# Side-chain changes in a minibinder against a cupin

The target is a Cupin type-2 domain-containing protein.

Target sequence: MHLQAGNLFTTDSQRDADEQIDLLVTGQRLNVERIVSMGHTSPDGFWYDDSRAEWVVLLSGAAVLEFEEGPTRHEMHPGDYVLIEPHCRHRVAWTHEETQSVWLAIYYER

Starting minibinder sequence: QDWDRVYDRIARDPEATEAFAEESPISENFVRMLRIIAAGGRSRMMRRFARRHPPAMRALARRLQ

The two are predicted to dock like this:
């Protein structure tokens, strides 16, 4: 038996232009990622539009997601999660600039 | 799947991807998003984006070989 273990709150303290993204699980129909942001946002004009569903939870920090249709902004606080349906266009509008925001994202084929 | 050569090509010349936007399965929207990420120097975001669009990335990789 091969054990893989870790702690989602163990993060790299370095600051750079891009979020830290760790692919924790790669399955045939499912991926799990840990994302660490500090002040990172989606570029102007960028919208995610994926064929997979995404369930994502904010574990620490603070953020705002933006959706192109319907309610346009959704505040995220620790413990908050969203299920983003396939082709539901969204972006990260804001992440806290002084603390790390740690996310766990699960995306899968429906 | 190792798309490092594709990522490097897009980073050097994001406009090159527009030549393939009109061909299935590569959509104009996919190319535009990829170009925006590449212009911003967001390599981890680019790899994440590419990983979520395998058919389009496979088609693009074939065209850039």
């Amino acid at each position: 038996m091969h054990l893989q273990a870790g702690n989602l709150f163990t993060t790299d303290s370095q600051r750079d232009a891009d979020e830290q993204i760790d692919l924790l699980v790669t399955g045939q129909r499912l991926n799990v990622e840990r994302i660490v942001s500090m002040g990172h946002t989606s570029p102007d004009g960028f919208w995610y539009d994926d064929s997979r569903a995404e369930w994502v939870v904010l574990l620490s920090g603070a953020a705002v997601l933006e959706f192109e249709e319907g309610p346009t902004r959704h505040e995220m606080h620790p413990g908050d999660y969203v299920l983003i349906e396939p082709h539901c266009r969204h972006r990260v509008a804001w992440t806290h600039e002084e603390t790390q925001s740690v996310w766990l994202a699960i995306y899968y084929e429906r | 799947q190792d798309w490092d050569r594709v990522y490097d090509r897009i980073a050097r010349d994001p406009e090159a991807t527009e030549a393939f936007a009109e061909e299935s399965p590569i959509s104009e929207n996919f190319v535009r998003m990829l170009r925006i990420i590449a212009a911003g120097g967001r390599s981890r975001m680019m790899r994440r984006f590419a990983r979520r669009h395998p058919p389009a990335m496979r088609a693009l990789a074939r065209r850039l070989q």

All structures and outcomes here come from a structure prediction model rather than from measurement, so real binding may differ.

## S to R at position 43

What happens when the binder's S43, at the start of helix 4, becomes arginine? Predicted binding is stronger. Both residues hydrogen-bond to target D18 through their backbone, so the local contact does not explain the gain, though binder R52 now also rests against target Y48. This variant becomes the reference, the best design so far, on which changes are made and judged until another surpasses it.

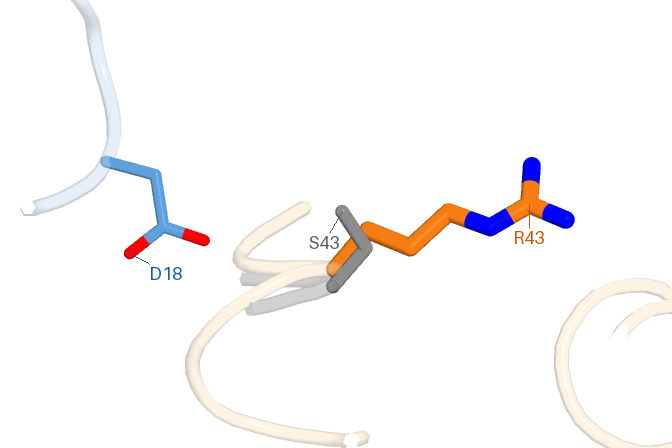
S to R at position 43 beside target D18, with the old side chain gray, the new one orange and target residues blue. These views use one predicted model apiece and draw its polar contacts as dashes; a bond that most other predictions lack is treated as absent in the text.

## R to H at position 43

How does histidine fare in the same place? Predicted affinity falls. The backbone bond to target D18 survives, so the contacts again offer no explanation. Histidine generally favors helices less than arginine does, which may matter here.

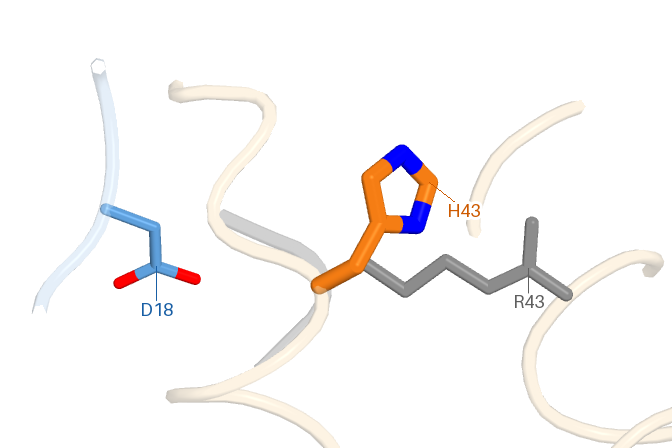
R to H at position 43, with target D18.

## M to I at position 33 and H to Y at position 53

What if binder M33 becomes isoleucine while H53 becomes tyrosine? By the model, this variant is far less likely to bind, and it cannot be placed reliably on the target. In the reference, M33 in helix 3 lies against target F46 and W47, while the loop residue H53 only grazes target D49. That makes position 33 the likelier cause, but this pair cannot separate the two.

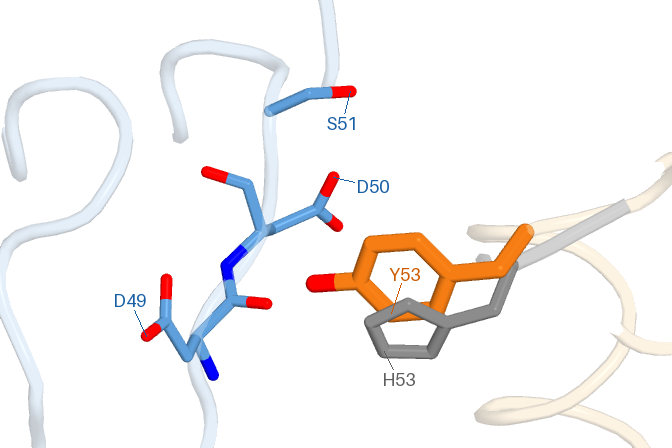
H to Y at position 53, overlaid on the reference's pose, with target D49, D50 and S51.

## I to L at position 37

Does it matter if binder I37, in helix 3, becomes its isomer leucine? Predicted binding is weaker. Leucine keeps the contact with target F46 and adds target P43, but its neighbors shift: binder M33 loses target W47, and binder M45 trades target P43 for Y48. The rearrangement may cost more than the added contact returns.

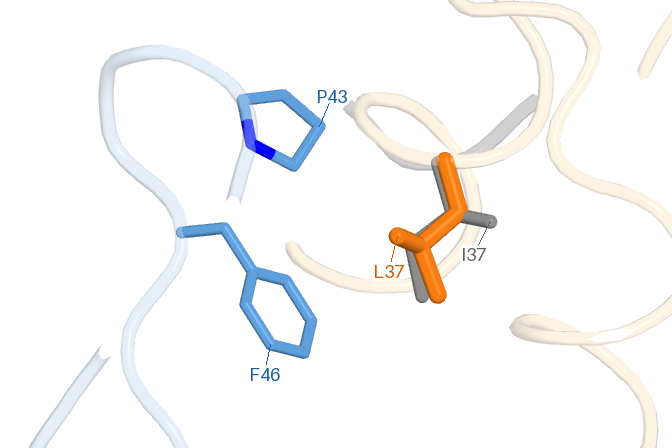
I to L at position 37, with target P43 and F46.

## R to M at position 43

What does methionine do in place of binder R43? Predicted affinity is about the same, and the reference keeps arginine. The backbone bond to target D18 persists. Since methionine matches arginine while serine and histidine trail it, a long, helix-friendly side chain may count for more here than charge.

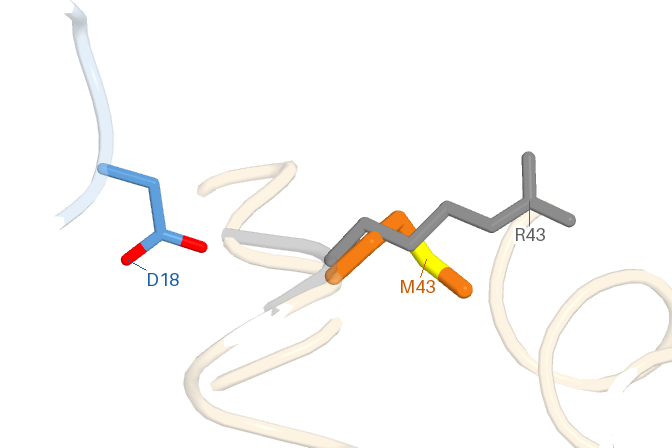
R to M at position 43, next to target D18.

## R to L at position 52

How does the binder respond when R52, in helix 4, becomes leucine? Predicted affinity drops. Leucine still touches target Y48, D50 and Y107, but cannot form arginine's salt bridges with target D50 and E54. This acidic patch appears to reward a positive charge as well as packing.

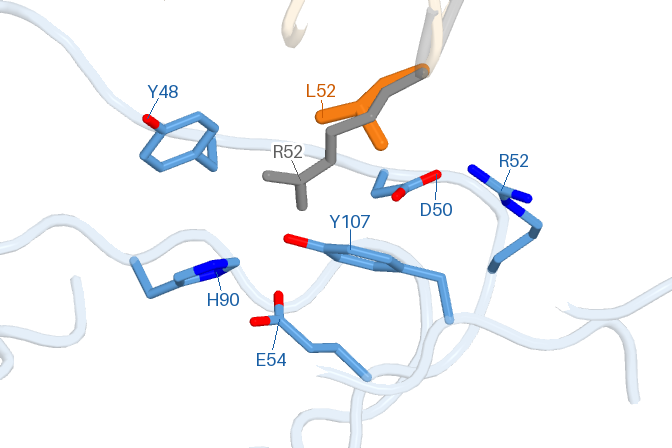
R to L at binder position 52, with target Y48, D50, R52, E54, H90 and Y107.

## R to S at position 44

What follows from shortening binder R44, early in helix 4, to serine? The variant is less likely to bind, by the model. Serine keeps hydrogen bonds with target D18 and E19 and newly touches target I21. However, the salt bridge to target D16 and a bond to the backbone of D18 disappear, which may account for the decline in this reference.

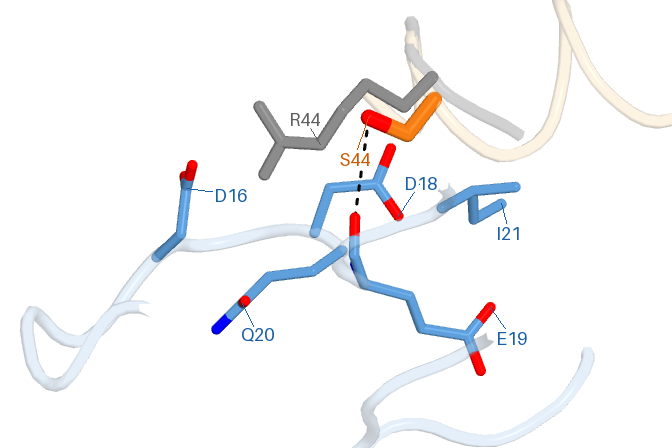
R to S at position 44, with target D16, D18, E19, Q20 and I21.

## M to I at position 33

What does isoleucine at binder position 33 do alone? Predicted binding is far weaker, with no dependable placement on the target. This change is thus enough for a large loss without tyrosine at position 53. Isoleucine is hydrophobic too, but it branches near the backbone and probably cannot follow methionine's reach across target F46 and W47.

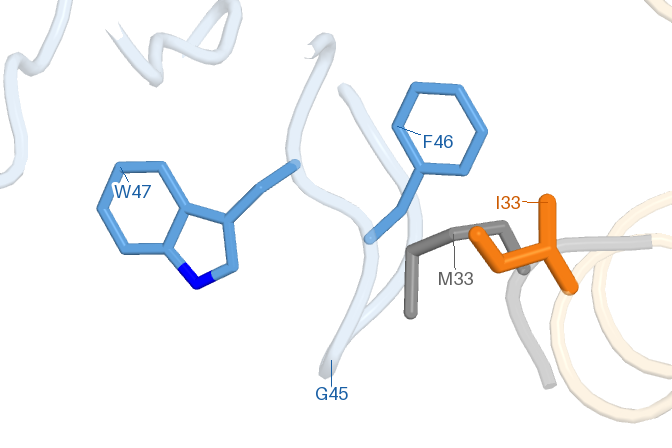
M to I at position 33, with target G45, F46 and W47.

## F to I at position 49

What if binder F49, in helix 4, becomes isoleucine? Predicted affinity falls sharply. Isoleucine keeps the contact with target F46 and adds Y48, and binder N29 and R32 gain hydrogen bonds to the target's backbone. Yet binder M33 loses target W47, and binder M45 swaps target P43 for Y48. The aromatic ring may hold this hydrophobic cluster in a shape that extra contacts cannot replace.

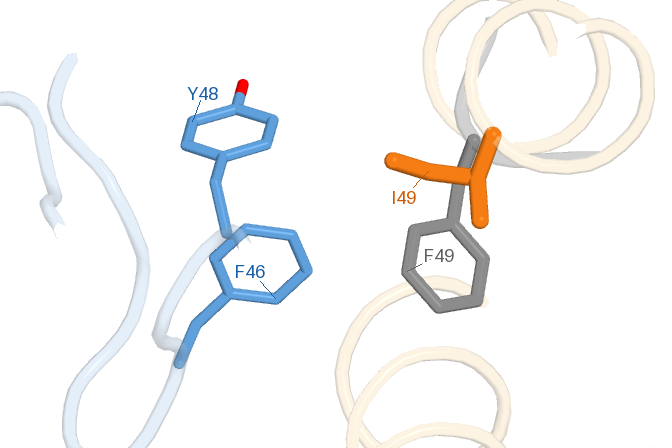
F to I at position 49, with target F46 and Y48.

## R to M at position 51

How does methionine compare with the binder's R51 in helix 4? Predicted binding is much weaker. Both side chains lean on target L23, but only arginine forms a salt bridge with target E33. With that packing preserved, the missing charge pair is the likely cause.

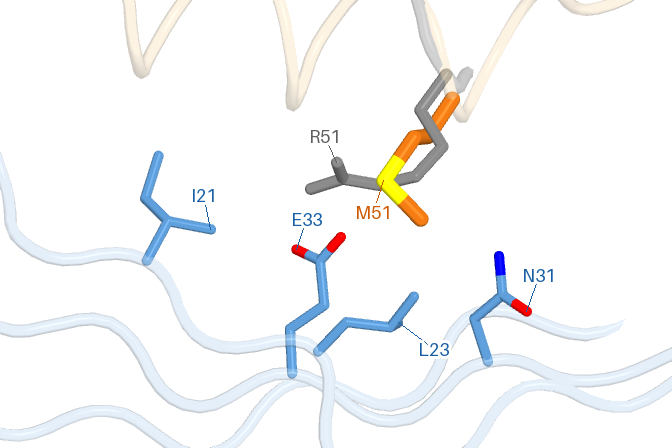
R to M at position 51, with target I21, L23, N31 and E33.

## M to Q at position 33

And if binder M33 becomes glutamine, similar in length but polar? The model makes binding far less likely. Glutamine still meets target F46, but hydrogen-bonds to the backbone of W47 instead of nestling against that residue. Binder R32 gains a bond to target G45, while binder R52 loses target Y48. Together with isoleucine, this suggests that the site needs both reach and a nonpolar surface.

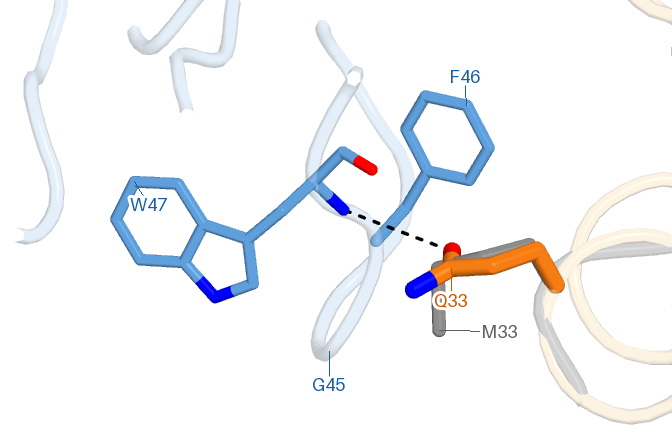
M to Q at position 33, with target G45, F46 and W47.

## M to S at position 45 and H to R at position 53

What comes of pairing serine at binder position 45 with arginine at 53? Predicted affinity falls steeply, and the model finds no trustworthy arrangement of the complex. In the reference, M45 in helix 4 covers target P43 and F46, whereas H53 merely brushes target D49. Serine could leave a gap over that hydrophobic patch, but neither change is tested alone.

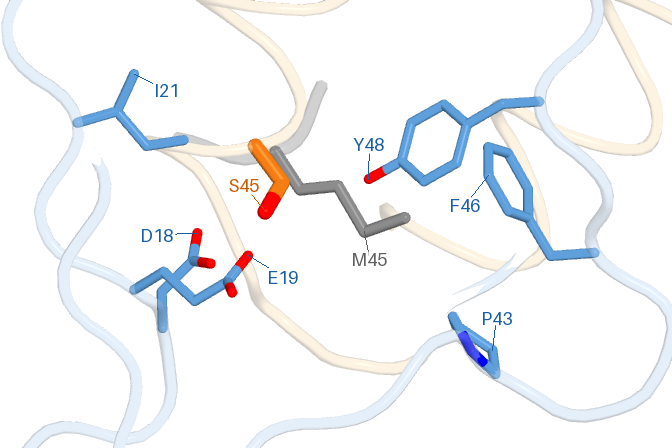
M to S at position 45, overlaid on the reference's pose, with target D18, E19, I21, P43, F46 and Y48.

## N to Y at position 29

What happens when binder N29, in helix 3, becomes tyrosine? Predicted affinity rises, and this variant becomes the reference. Asparagine hardly reaches target R89, whereas tyrosine lies against target D49 and hydrogen-bonds to the backbone of W47 and D49. Binder F49 also gains target Y48. The longer side chain seems to bridge a gap at the edge of the interface.

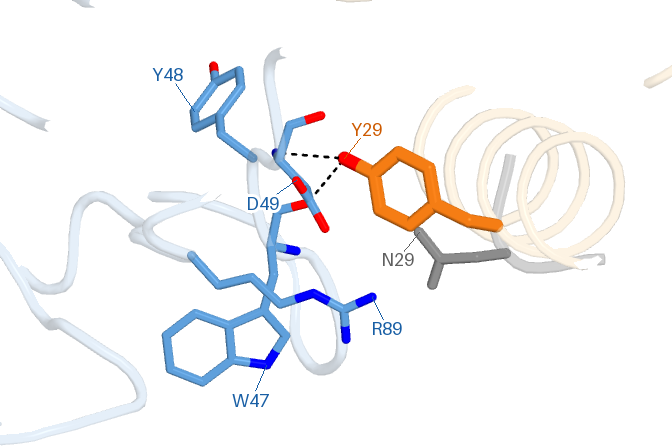
N to Y at position 29, with target W47, Y48, D49 and R89.

## R to Q at position 42

How does glutamine fare in place of binder R42, in the loop before helix 4? Predicted binding is far weaker. Arginine forms salt bridges with target D18 and E19 and a hydrogen bond to the backbone of T41, while glutamine only skims target D18, T41 and P43. Binder M45 also loses its backbone bond to D18, suggesting that R42 helps seat the start of helix 4.

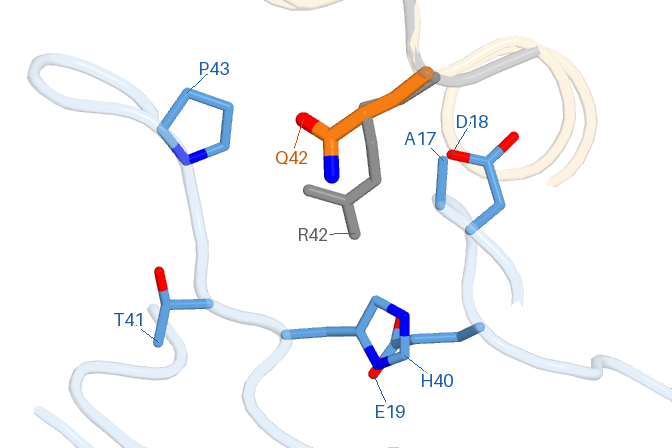
R to Q at position 42, with target A17, D18, E19, H40, T41 and P43.

## I to L at position 37 and G to A at position 40

What if the binder's helix 3 takes leucine at 37 and alanine at 40 together? By the model, this variant is more likely to bind, and both changes enter the reference. Each new side chain meets target P43, where glycine had no lasting contact. Binder H53 engages target D50, and target Y48 gains binder M45 while losing F49.

Alanine may fill a small space and steady the helix. Still, it is never tested alone, and leucine's earlier loss came before binder Y29 was present, so the credit belongs to the pair.

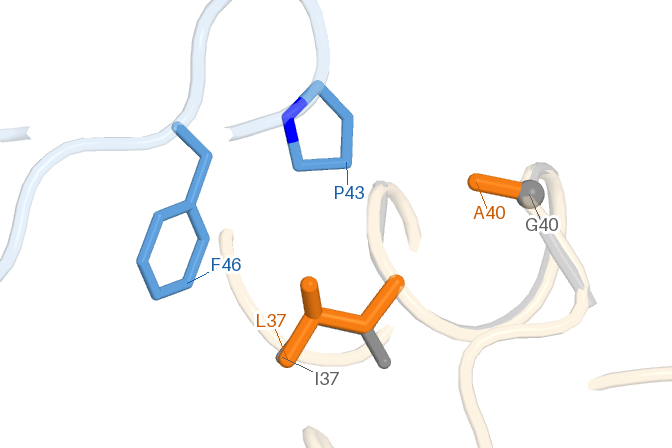
I to L at position 37 and G to A at position 40, with target P43 and F46.

## R to M at position 51, revisited

What does methionine at binder position 51 do in this reference? Predicted affinity falls, though less steeply than before. Both the salt bridge to target E33 and the contact with L23 vanish, while binder M45 picks up target S42. Two backgrounds now point to the value of a positive charge facing target E33.

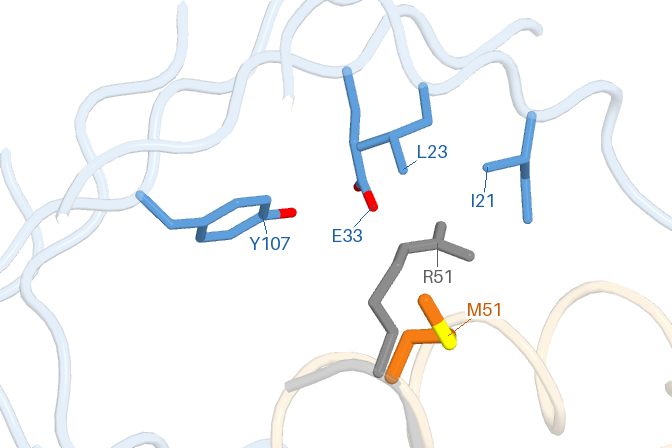
R to M at position 51, with target I21, L23, E33 and Y107.

## R to S at position 44, revisited

And how does serine at binder position 44 fare now? Predicted binding is essentially unchanged, so arginine stays. Serine again gives up target D16 and touches I21. Binder M45 gains target S42 and binder F49 gains target Y48, while binder H53 releases target D50. These shifts may balance out, so the worth of the D16 salt bridge seems to depend on its surroundings.

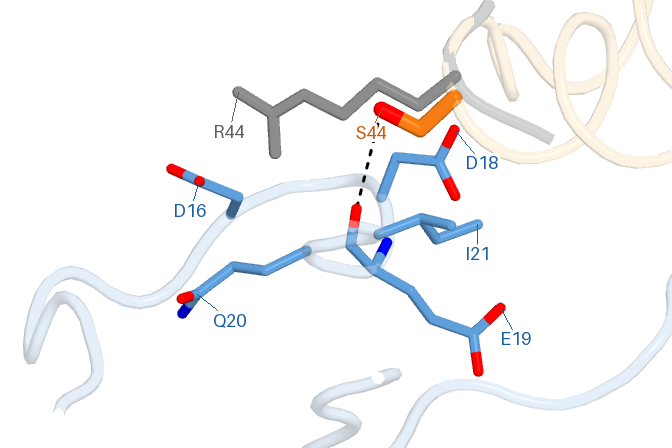
R to S at position 44, beside target D16, D18, E19, Q20 and I21.

## R to T at position 44

What about threonine in place of binder R44? Predicted affinity holds about level, and the reference stands. Threonine keeps the backbone bond to target D18 and touches D18 and I21, without arginine's links to D16 and E19. Binder M45 again gains target S42, and binder H53 loses target D50. In this background, the backbone bond may matter more than the side chain.

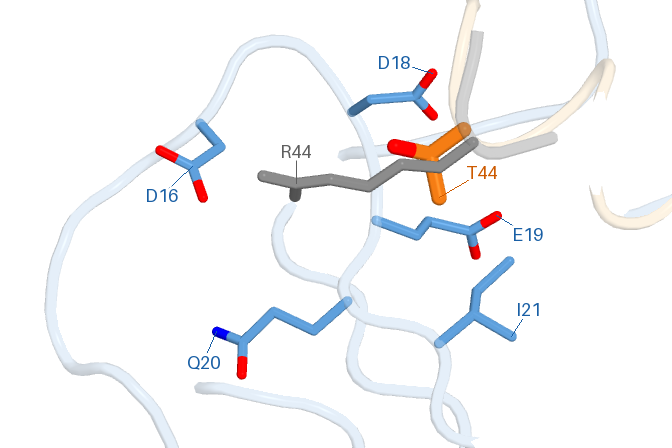
R to T at position 44, with target D16, D18, E19, Q20 and I21.

## L to M at position 37 and R to Q at position 42

What results when binder L37 becomes methionine and R42 becomes glutamine? The variant is much less likely to bind, by the model. Methionine keeps target F46 but loses P43. Glutamine settles against P43, without the bonds to target D18, E19 and T41. Glutamine alone caused a large loss earlier, so it is the likelier cause, and methionine's share is unknown.

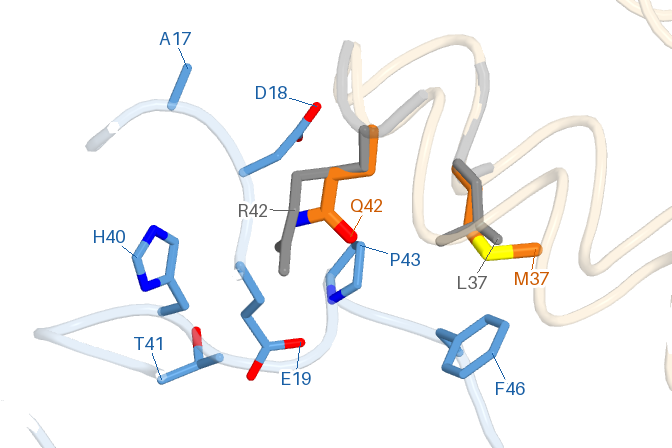
L to M at position 37 and R to Q at position 42, with target A17, D18, E19, H40, T41, P43 and F46.

## What this target wants from a binder

The best design overall carries Y29, L37, A40 and R43. Its predicted binding is far stronger than the starting design's, and its interface is modelled with confidence.

Final sequence: QDWDRVYDRIARDPEATEAFAEESPISEYFVRMLRILAAAGRRRMMRRFARRHPPAMRALARRLQ

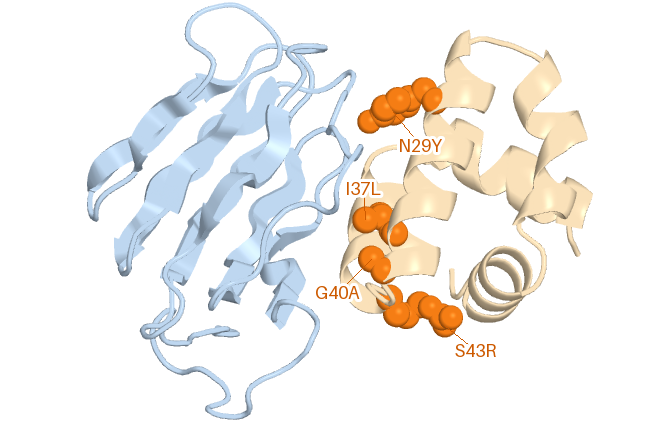
The final complex, with the target pale blue, the binder pale orange and side chains that differ from the start as orange spheres.

The predictions favor a closely fitted hydrophobic cluster over the target loop that holds P43, F46, W47 and Y48. The binder supplies flexible, nonpolar M33 and aromatic F49, supported by I36, M45 and the pair L37 and A40. At the edge, binder Y29 reaches the target's backbone with hydrogen bonds.

Around that cluster, they favor arginines facing acidic residues: binder R42 against target D18 and E19, R51 against target E33, and R52 against target D50 and E54. Binder R48 also pairs with target E33, though it is never varied. Binder position 43 does best with arginine or methionine, and position 44 accepts serine or threonine in the final background.

The predictions argue against removing the charge at binder positions 42, 51 or 52, putting a branched or polar residue at 33, or exchanging the ring at 49 for isoleucine, even when new contacts appear in return.